# An antibody Fv against a Tox-URI2 domain

The target was a bacterial Tox-URI2 domain-containing protein.

Target sequence: MKPHGNSHDNMDEHHLYEILDKQENDIFKYGVSGDPLKEDGTSPRAEKQIRFLNKAVGWLRYFGEVLLTGIKGRKTAEDIENQYIEEYRKKHGRKPRGNS

Starting antibody, numbered sequentially along each chain: VH: QVQLQQSGAELVRPGTSVKMSCKAAGYLFEYFPTGWIKQRPGHGLEWIGDILPKNGKTNYNEKFKVKATLTADTSSVTAYMQLSSLTSEDSAIYYCTRAYHRFFGYWGQGTLVTVSA VL: DIVMTQSPSSLAMSVGQKVTLSCKSSQSLLGSKNGMNLLAWYQQKPGQSPKMLVYFASKRDSGVPDRFIGSGSGTDFTLTISSVQAEDLADYFCQQSVSKPLTFGAGTKLELK

Predicted structure:
Amino acid sequence: MKPHGNSHDNMDEHHLYEILDKQENDIFKYGVSGDPLKEDGTSPRAEKQIRFLNKAVGWLRYFGEVLLTGIKGRKTAEDIENQYIEEYRKKHGRKPRGNS
Amino acid sequence: QVQLQQSGAELVRPGTSVKMSCKAAGYLFEYFPTGWIKQRPGHGLEWIGDILPKNGKTNYNEKFKVKATLTADTSSVTAYMQLSSLTSEDSAIYYCTRAYHRFFGYWGQGTLVTVSA
Amino acid sequence: DIVMTQSPSSLAMSVGQKVTLSCKSSQSLLGSKNGMNLLAWYQQKPGQSPKMLVYFASKRDSGVPDRFIGSGSGTDFTLTISSVQAEDLADYFCQQSVSKPLTFGAGTKLELK
């Protein structure tokens, strides 16, 4: 259910999420979304991708986490996403598999 | 690259206050919490708390909630920690940190505080 | 608070030997939302800030030599150094990120000889 806190979900507001790969003990992807978070703090955009990924492999391999909330504007959200991707690339010599 | 540059060592008397700084560079400072950690010889590492510069929201370890005050100034890209009512137990090295996946991936060089009667 | 217990408190080893450091937590460190073990290991050389070696219990950080191997799950974790080198003289700390306050183990001091 979309949140009932009517003023809670600002359409300018973005969040940064990650998708983790439990099998590889690795970050699969960073992403951003302007979609409102659910009441439990989960990202509908991330959860949709996770359901698709898990269905494709047949087990609960992928999990999500929202890392940052309250990001004002898409450009700022993408800049933060790129910072996470670049930090990963510097640490591991490649982008996350879901960001290549 | 992420950099955290801390203010210099402090030699202070009991009962006074001290305020130290942590100047950040190489990331979008206002959107990332700045954490603070105390290290005293023989007592290991203790998490004091963190602050989100964007809105000033803090989380404190209850042990330090009266002792420490965390602030941040987004215009100077600097986080601050003030320690009040100093005692010898506050003599320590204090680190600022920025998280990496909920862990302390980036550390300042530390600020030594010596409380001497 | 989650108590992190490290053993041994200190250890003296010769270059080339295998060392295993223990970290035990009072509660499971398995993240309920992400399915990952929320544990990190840090190395602190004399006069330096701590440096993250391993996160998610077993993922090595950038520039960390392959001889550093994190393992374990739930409440029992280890950091193994498969062949100790002279530059590994340091204190080693484990740290949990499951719940606040975030807590560290008391550390293991690794000495050569």

All structures, and all verdicts on binding, were computed rather than measured.

## CDR-H2, the light framework and CDR-H1

In round 1, with heavy K54Q, the predicted complex seemed about as tightly bound as the starting one. Lys54, in CDR-H2, had hydrogen-bonded to the backbone of target Gly70, and glutamine did the same. A neutral donor apparently served this target loop as well as a charged one. The mutation was not kept.

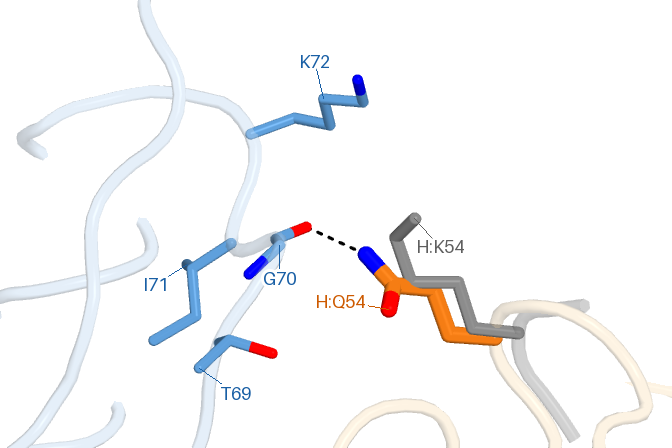
Heavy K54Q near target Gly70 and Ile71, with the old side chain gray, the new one orange and target residues blue. Throughout, dashed lines are the polar contacts of just the one model drawn; a bond that most other predictions lack is treated as absent in the text.

Round 2 tried light Y55K, and the predicted hold on the target was looser. This framework tyrosine had both hydrogen-bonded to target His92 and rested against it, whereas lysine hardly reached it. A flexible, charged chain was probably a poor substitute for a ring with a hydroxyl.

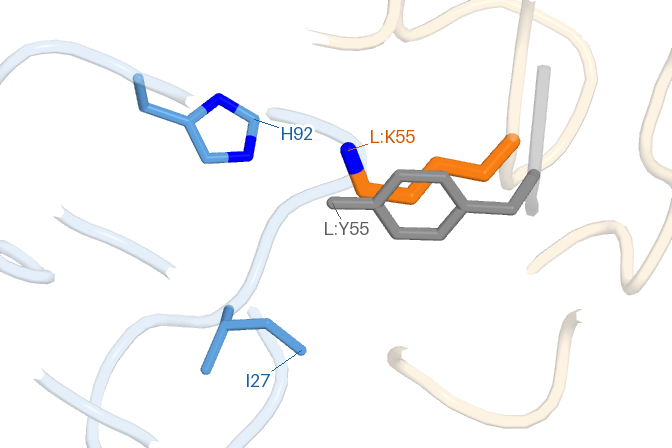
Light Y55K beside target Ile27 and His92.

In round 3, predicted engagement waned with heavy F32L. Phe32, in CDR-H1, had lain against Gln83 and Tyr84 on a target helix, and leucine retained only Tyr84. Spanning both seemed to take a broad aromatic face. The starting antibody remained the best design so far.

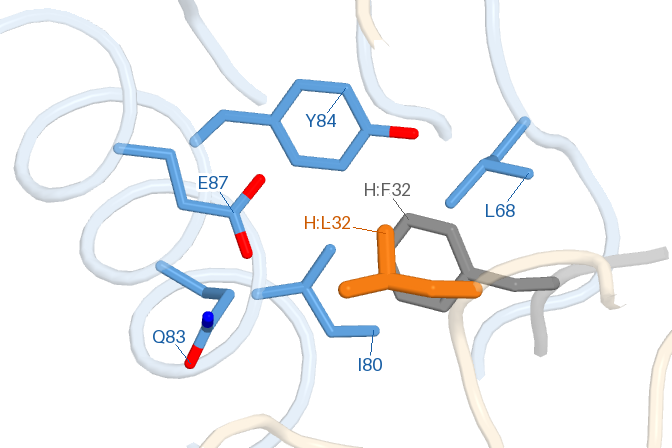
Heavy F32L with target Gln83, Tyr84 and their neighbours.

## CDR-H3 and the surrounding loops

Round 4 combined heavy K54Q, heavy F104P and light G35Q, which together raised predicted binding. Heavy Gln54 again bonded to the backbone of target Gly70. Heavy position 104, in CDR-H3, had no lasting target contact as either residue. In CDR-L1, Gln35 settled against target Phe63, which glycine had only grazed.

The added contact or a stiffer CDR-H3 could have helped, but neither mutation was tested alone, and K54Q by itself had made no clear difference. All three were carried forward.

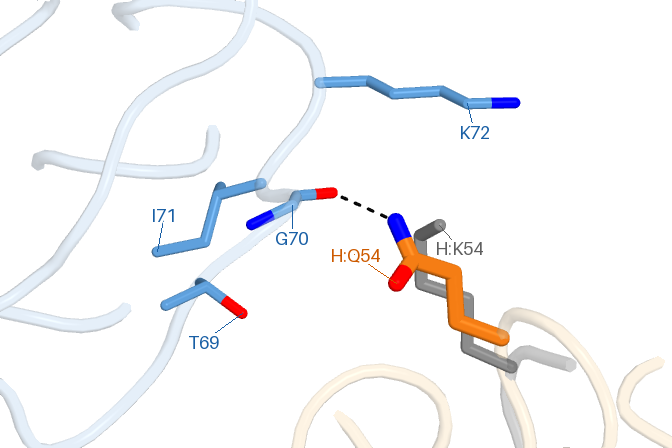
Heavy K54Q beside the target loop from Thr69 to Lys72.

The prediction for heavy H101A, in round 5, was a gain. His101, in CDR-H3, had hydrogen-bonded to target Glu18 and Tyr30 and pressed against Ile27 and Tyr30. Alanine made no persistent contact, so the contacts did not explain the result. Burying a polar ring costs it its bonds to water, and perhaps this one had not repaid that cost. Ala101 joined the best design so far.

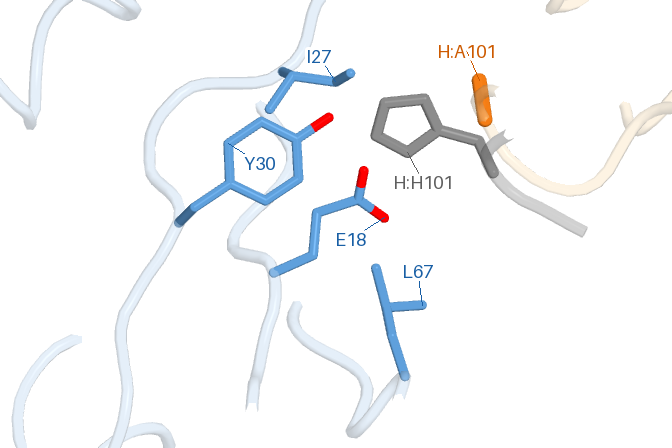
Heavy H101A with target Glu18, Ile27, Tyr30 and Leu67.

With heavy R102K in round 6, the modelled complex seemed about as tightly bound. Arg102, the next residue in CDR-H3, had formed salt bridges with target Glu18 and Glu65. Lysine kept both, though it no longer packed against Glu65. Either positive side chain appeared to suit this acidic pair, and arginine stayed.

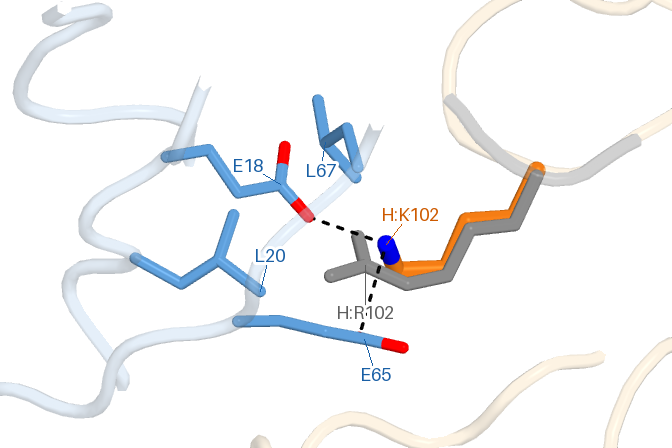
Heavy R102K with target Glu18, Leu20, Glu65 and Leu67.

Round 7 tested heavy Y100H, whose predicted hold was looser than that of the best design so far. Both rings lay against target Lys91, so no lost partner accounted for the drop. Tyrosine's larger, less polar ring may have covered the hydrocarbon stem of the lysine better, and it was retained.

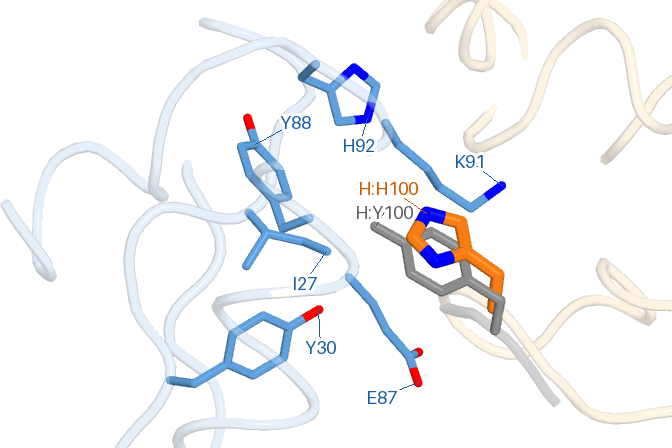
Heavy Y100H with target Lys91 and nearby residues, including Glu87 and Tyr88.

In round 8, predicted engagement intensified with heavy P33N. Neither residue at this CDR-H1 position made steady contact with the target, but others shifted. Heavy Tyr31 exchanged target Ile71 for Leu68, heavy Phe32 lost a contact with Ile80, and heavy Gln54 added a hydrogen bond to the backbone of Thr69. Removing proline's backbone constraint may have let the loops seat better. Asn33 was carried forward.

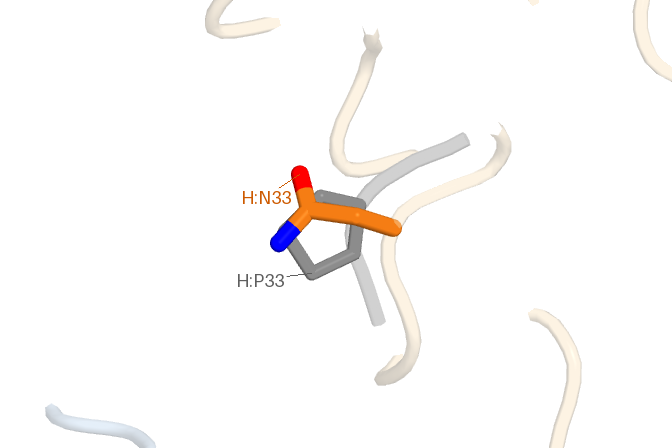
Heavy P33N, with no target residue near enough to be drawn.

## CDR-L2

Light S58L, in round 9, lowered predicted binding. Ser58 had hydrogen-bonded to target Asn25, while leucine could only lean against it. Trading a polar partner for a hydrocarbon probably left the amide less well satisfied. Heavy Gln54 also lost its bond to target Thr69, and serine stayed.

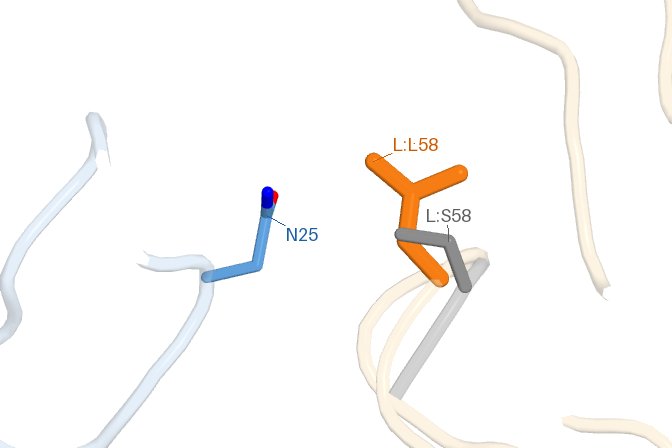
Light S58L beside target Asn25.

For light D61A in round 10, the prediction was a large loss. Asp61 had formed a salt bridge with target Lys91, and alanine had no stable contact. Heavy Tyr100 and Tyr106 gained packing against target Glu87, while the bond from heavy Gln54 to Thr69 disappeared. The size of the drop suggested that pairing the charge of Lys91 mattered greatly, and Asp61 was kept.

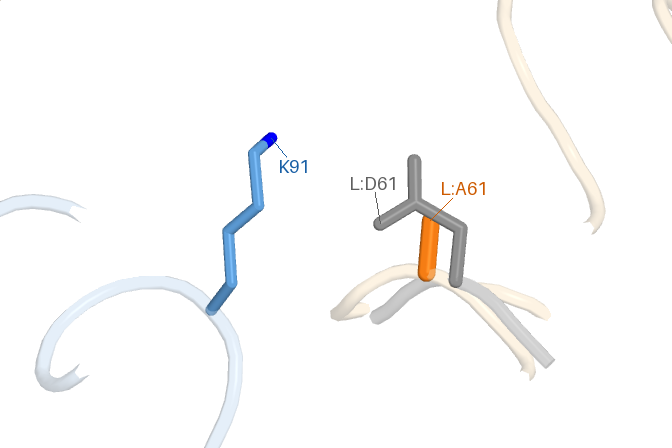
Light D61A beside target Lys91.

## Aromatic side chains across the interface

Round 11 brought together heavy Y31L, heavy R102Q and light F56M, and the predicted complex seemed far more loosely bound. Heavy Tyr31 had covered target Leu68, Thr76 and Ile80, but leucine reached only Ile80. Heavy Gln102 hydrogen-bonded to target Glu18 and touched Glu65 and Leu67, without arginine's two salt bridges. Light Met56, in CDR-L2, kept target Leu20 but lost phenylalanine's packing and backbone hydrogen bond with Asn25.

Two rings and a charge had gone at once, so the loss could not be assigned to any one of them. None of these mutations was kept.

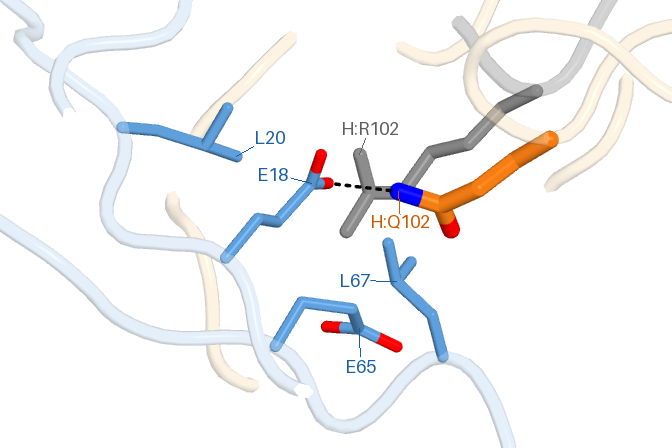
Heavy R102Q with target Glu18, Leu20, Glu65 and Leu67.

In round 12, the predicted hold of heavy F32Y was neither clearly firmer nor looser. Tyrosine lay against target Gln83 and Tyr84 as phenylalanine had, and its hydroxyl found no hydrogen-bond partner on the target. Taken with the earlier leucine result, this suggested that the aromatic ring was the useful feature. Phe32 stayed.

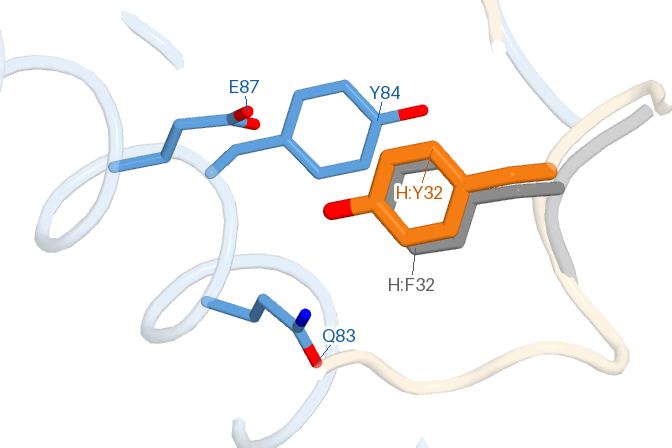
Heavy F32Y with target Gln83, Tyr84 and Glu87.

Predicted engagement waned with light F56H in round 13. Histidine preserved the backbone hydrogen bond to target Asn25 but gave up the packing against Leu20 and Asn25. A smaller, polar ring was probably a poor match for the nonpolar side chain of Leu20, and phenylalanine was retained.

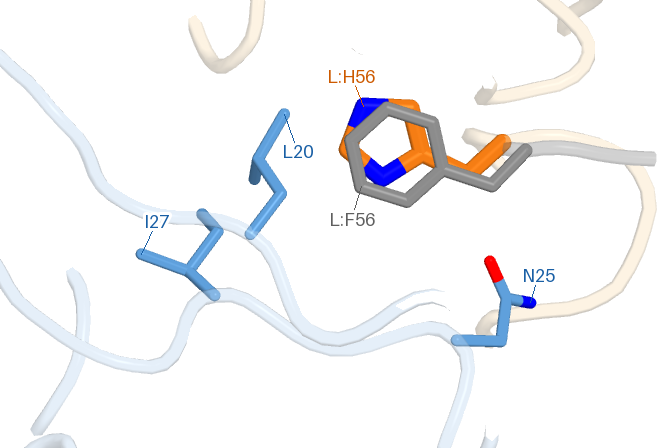
Light F56H with target Leu20, Asn25 and Ile27.

Round 14 combined heavy G26F, Y31A and L52F, which lowered predicted binding. Phe26, in CDR-H1, lost glycine's backbone hydrogen bond to target Gln83. Ala31 kept target Ile80 and gained a backbone bond with Tyr84, but let go of Leu68 and Thr76. Phe52, in CDR-H2, packed against target Leu68 and Ile71, where leucine had only brushed Leu68.

Meanwhile, heavy Leu28 lost its contacts with target Asp79, Ile80 and Gln83. The new CDR-H2 contacts apparently did not make up for CDR-H1's reduced contact with the helix, though the mutations could not be judged separately. All three were dropped.

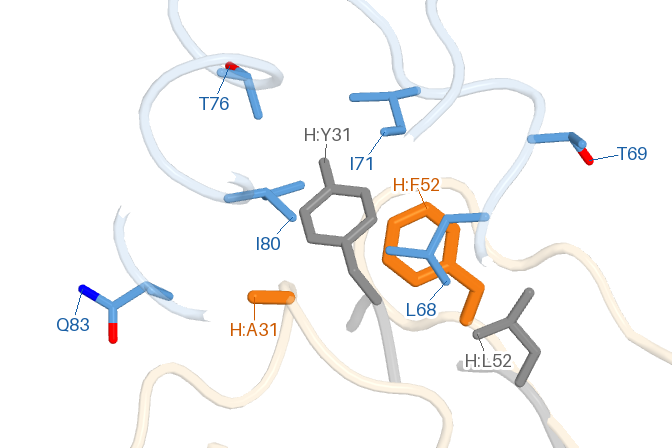
Heavy Y31A and L52F with target Leu68, Ile71, Thr76, Ile80 and their neighbours.

## Around target Glu87 and Asn25

The prediction for heavy R98Y, in round 15, was a loss. Arg98, in CDR-H3, had formed a salt bridge with target Glu87. Tyrosine hydrogen-bonded to Gln83 and Glu87 and packed against the latter, while heavy Tyr106 lost its own bond to Glu87. Neutral contacts seemed unable to replace the charge pair, so arginine stayed.

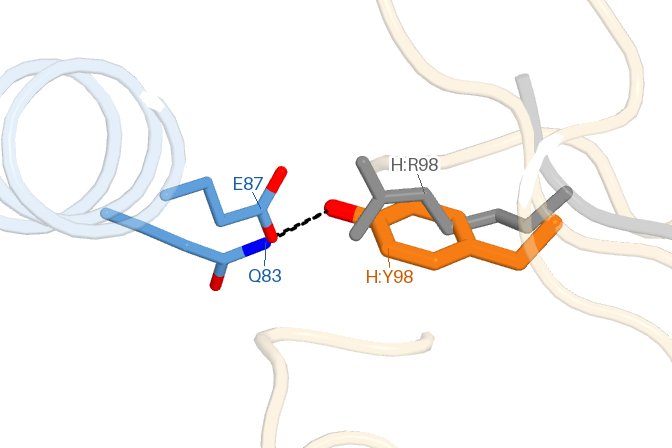
Heavy R98Y with target Gln83 and Glu87.

With heavy R98H, heavy Y100P and light S58L in round 16, the modelled complex seemed far more loosely bound. Heavy His98 had no lasting contact in place of the salt bridge to target Glu87. Heavy Pro100 left target Lys91 and met Tyr84 through packing and a backbone hydrogen bond. Light Leu58 again touched target Asn25 without a hydrogen bond. S58L had been unfavorable alone, but the shares of the other two were unknown, and none was kept.

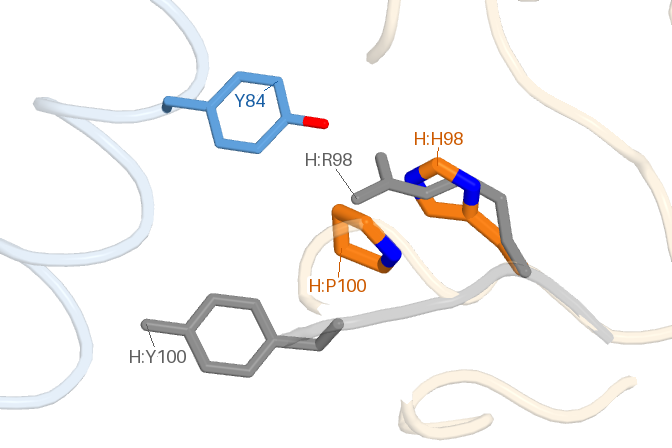
Heavy Y100P and R98H near target Tyr84, with the old binder laid onto the new pose.

In round 17, light S58N left the predicted hold about the same. Asparagine hydrogen-bonded to target Asn25, as serine had and leucine had not. The position seemed to need a polar partner more than one particular shape. Serine stayed.

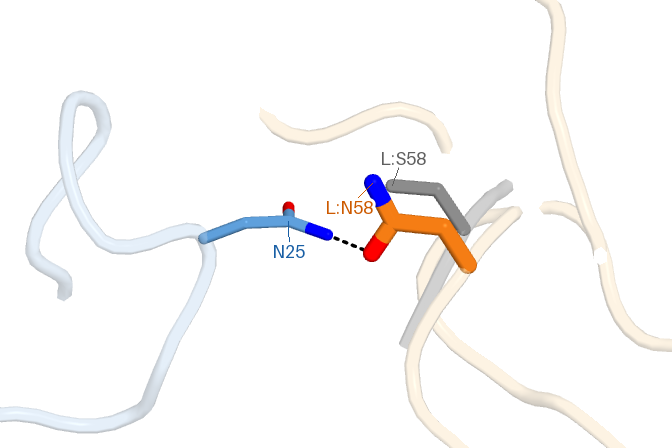
Light S58N beside target Asn25.

## The interface as a whole

The best design overall came from round 8 and carried heavy P33N, K54Q, H101A and F104P with light G35Q. It was predicted to bind far better than the starting antibody, and its modelled interface was a confident one.

Its sequence was: VH: QVQLQQSGAELVRPGTSVKMSCKAAGYLFEYFNTGWIKQRPGHGLEWIGDILPQNGKTNYNEKFKVKATLTADTSSVTAYMQLSSLTSEDSAIYYCTRAYARFPGYWGQGTLVTVSA VL: DIVMTQSPSSLAMSVGQKVTLSCKSSQSLLGSKNQMNLLAWYQQKPGQSPKMLVYFASKRDSGVPDRFIGSGSGTDFTLTISSVQAEDLADYFCQQSVSKPLTFGAGTKLELK

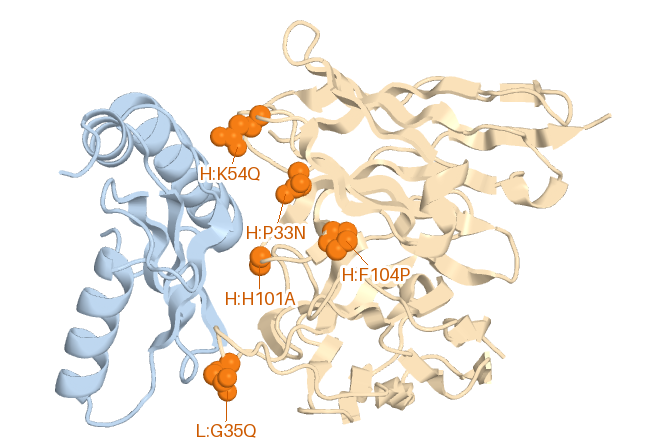
The final complex, with the target pale blue, the binder pale orange and side chains that differ from the start as orange spheres.

The predictions favored matching the target's charges: aspartate at light 61 for Lys91, arginine at heavy 98 for Glu87, and arginine or lysine at heavy 102 for Glu18 and Glu65. They favored large aromatic rings at heavy 32 against target Gln83 and Tyr84, heavy 100 against Lys91, light 55 against His92 and light 56 against Leu20. Heavy Tyr31 also spanned a broad patch, though it was never changed alone.

Polar side chains suited light 58, facing target Asn25, and heavy 54, facing the backbone of Gly70. Alanine was preferred to histidine at heavy 101, and asparagine to proline at heavy 33, although neither made steady contact with the target. The predictions argued against breaking the salt bridges, replacing the large rings with smaller or flexible side chains, and setting a hydrophobic residue at light 58 against target Asn25.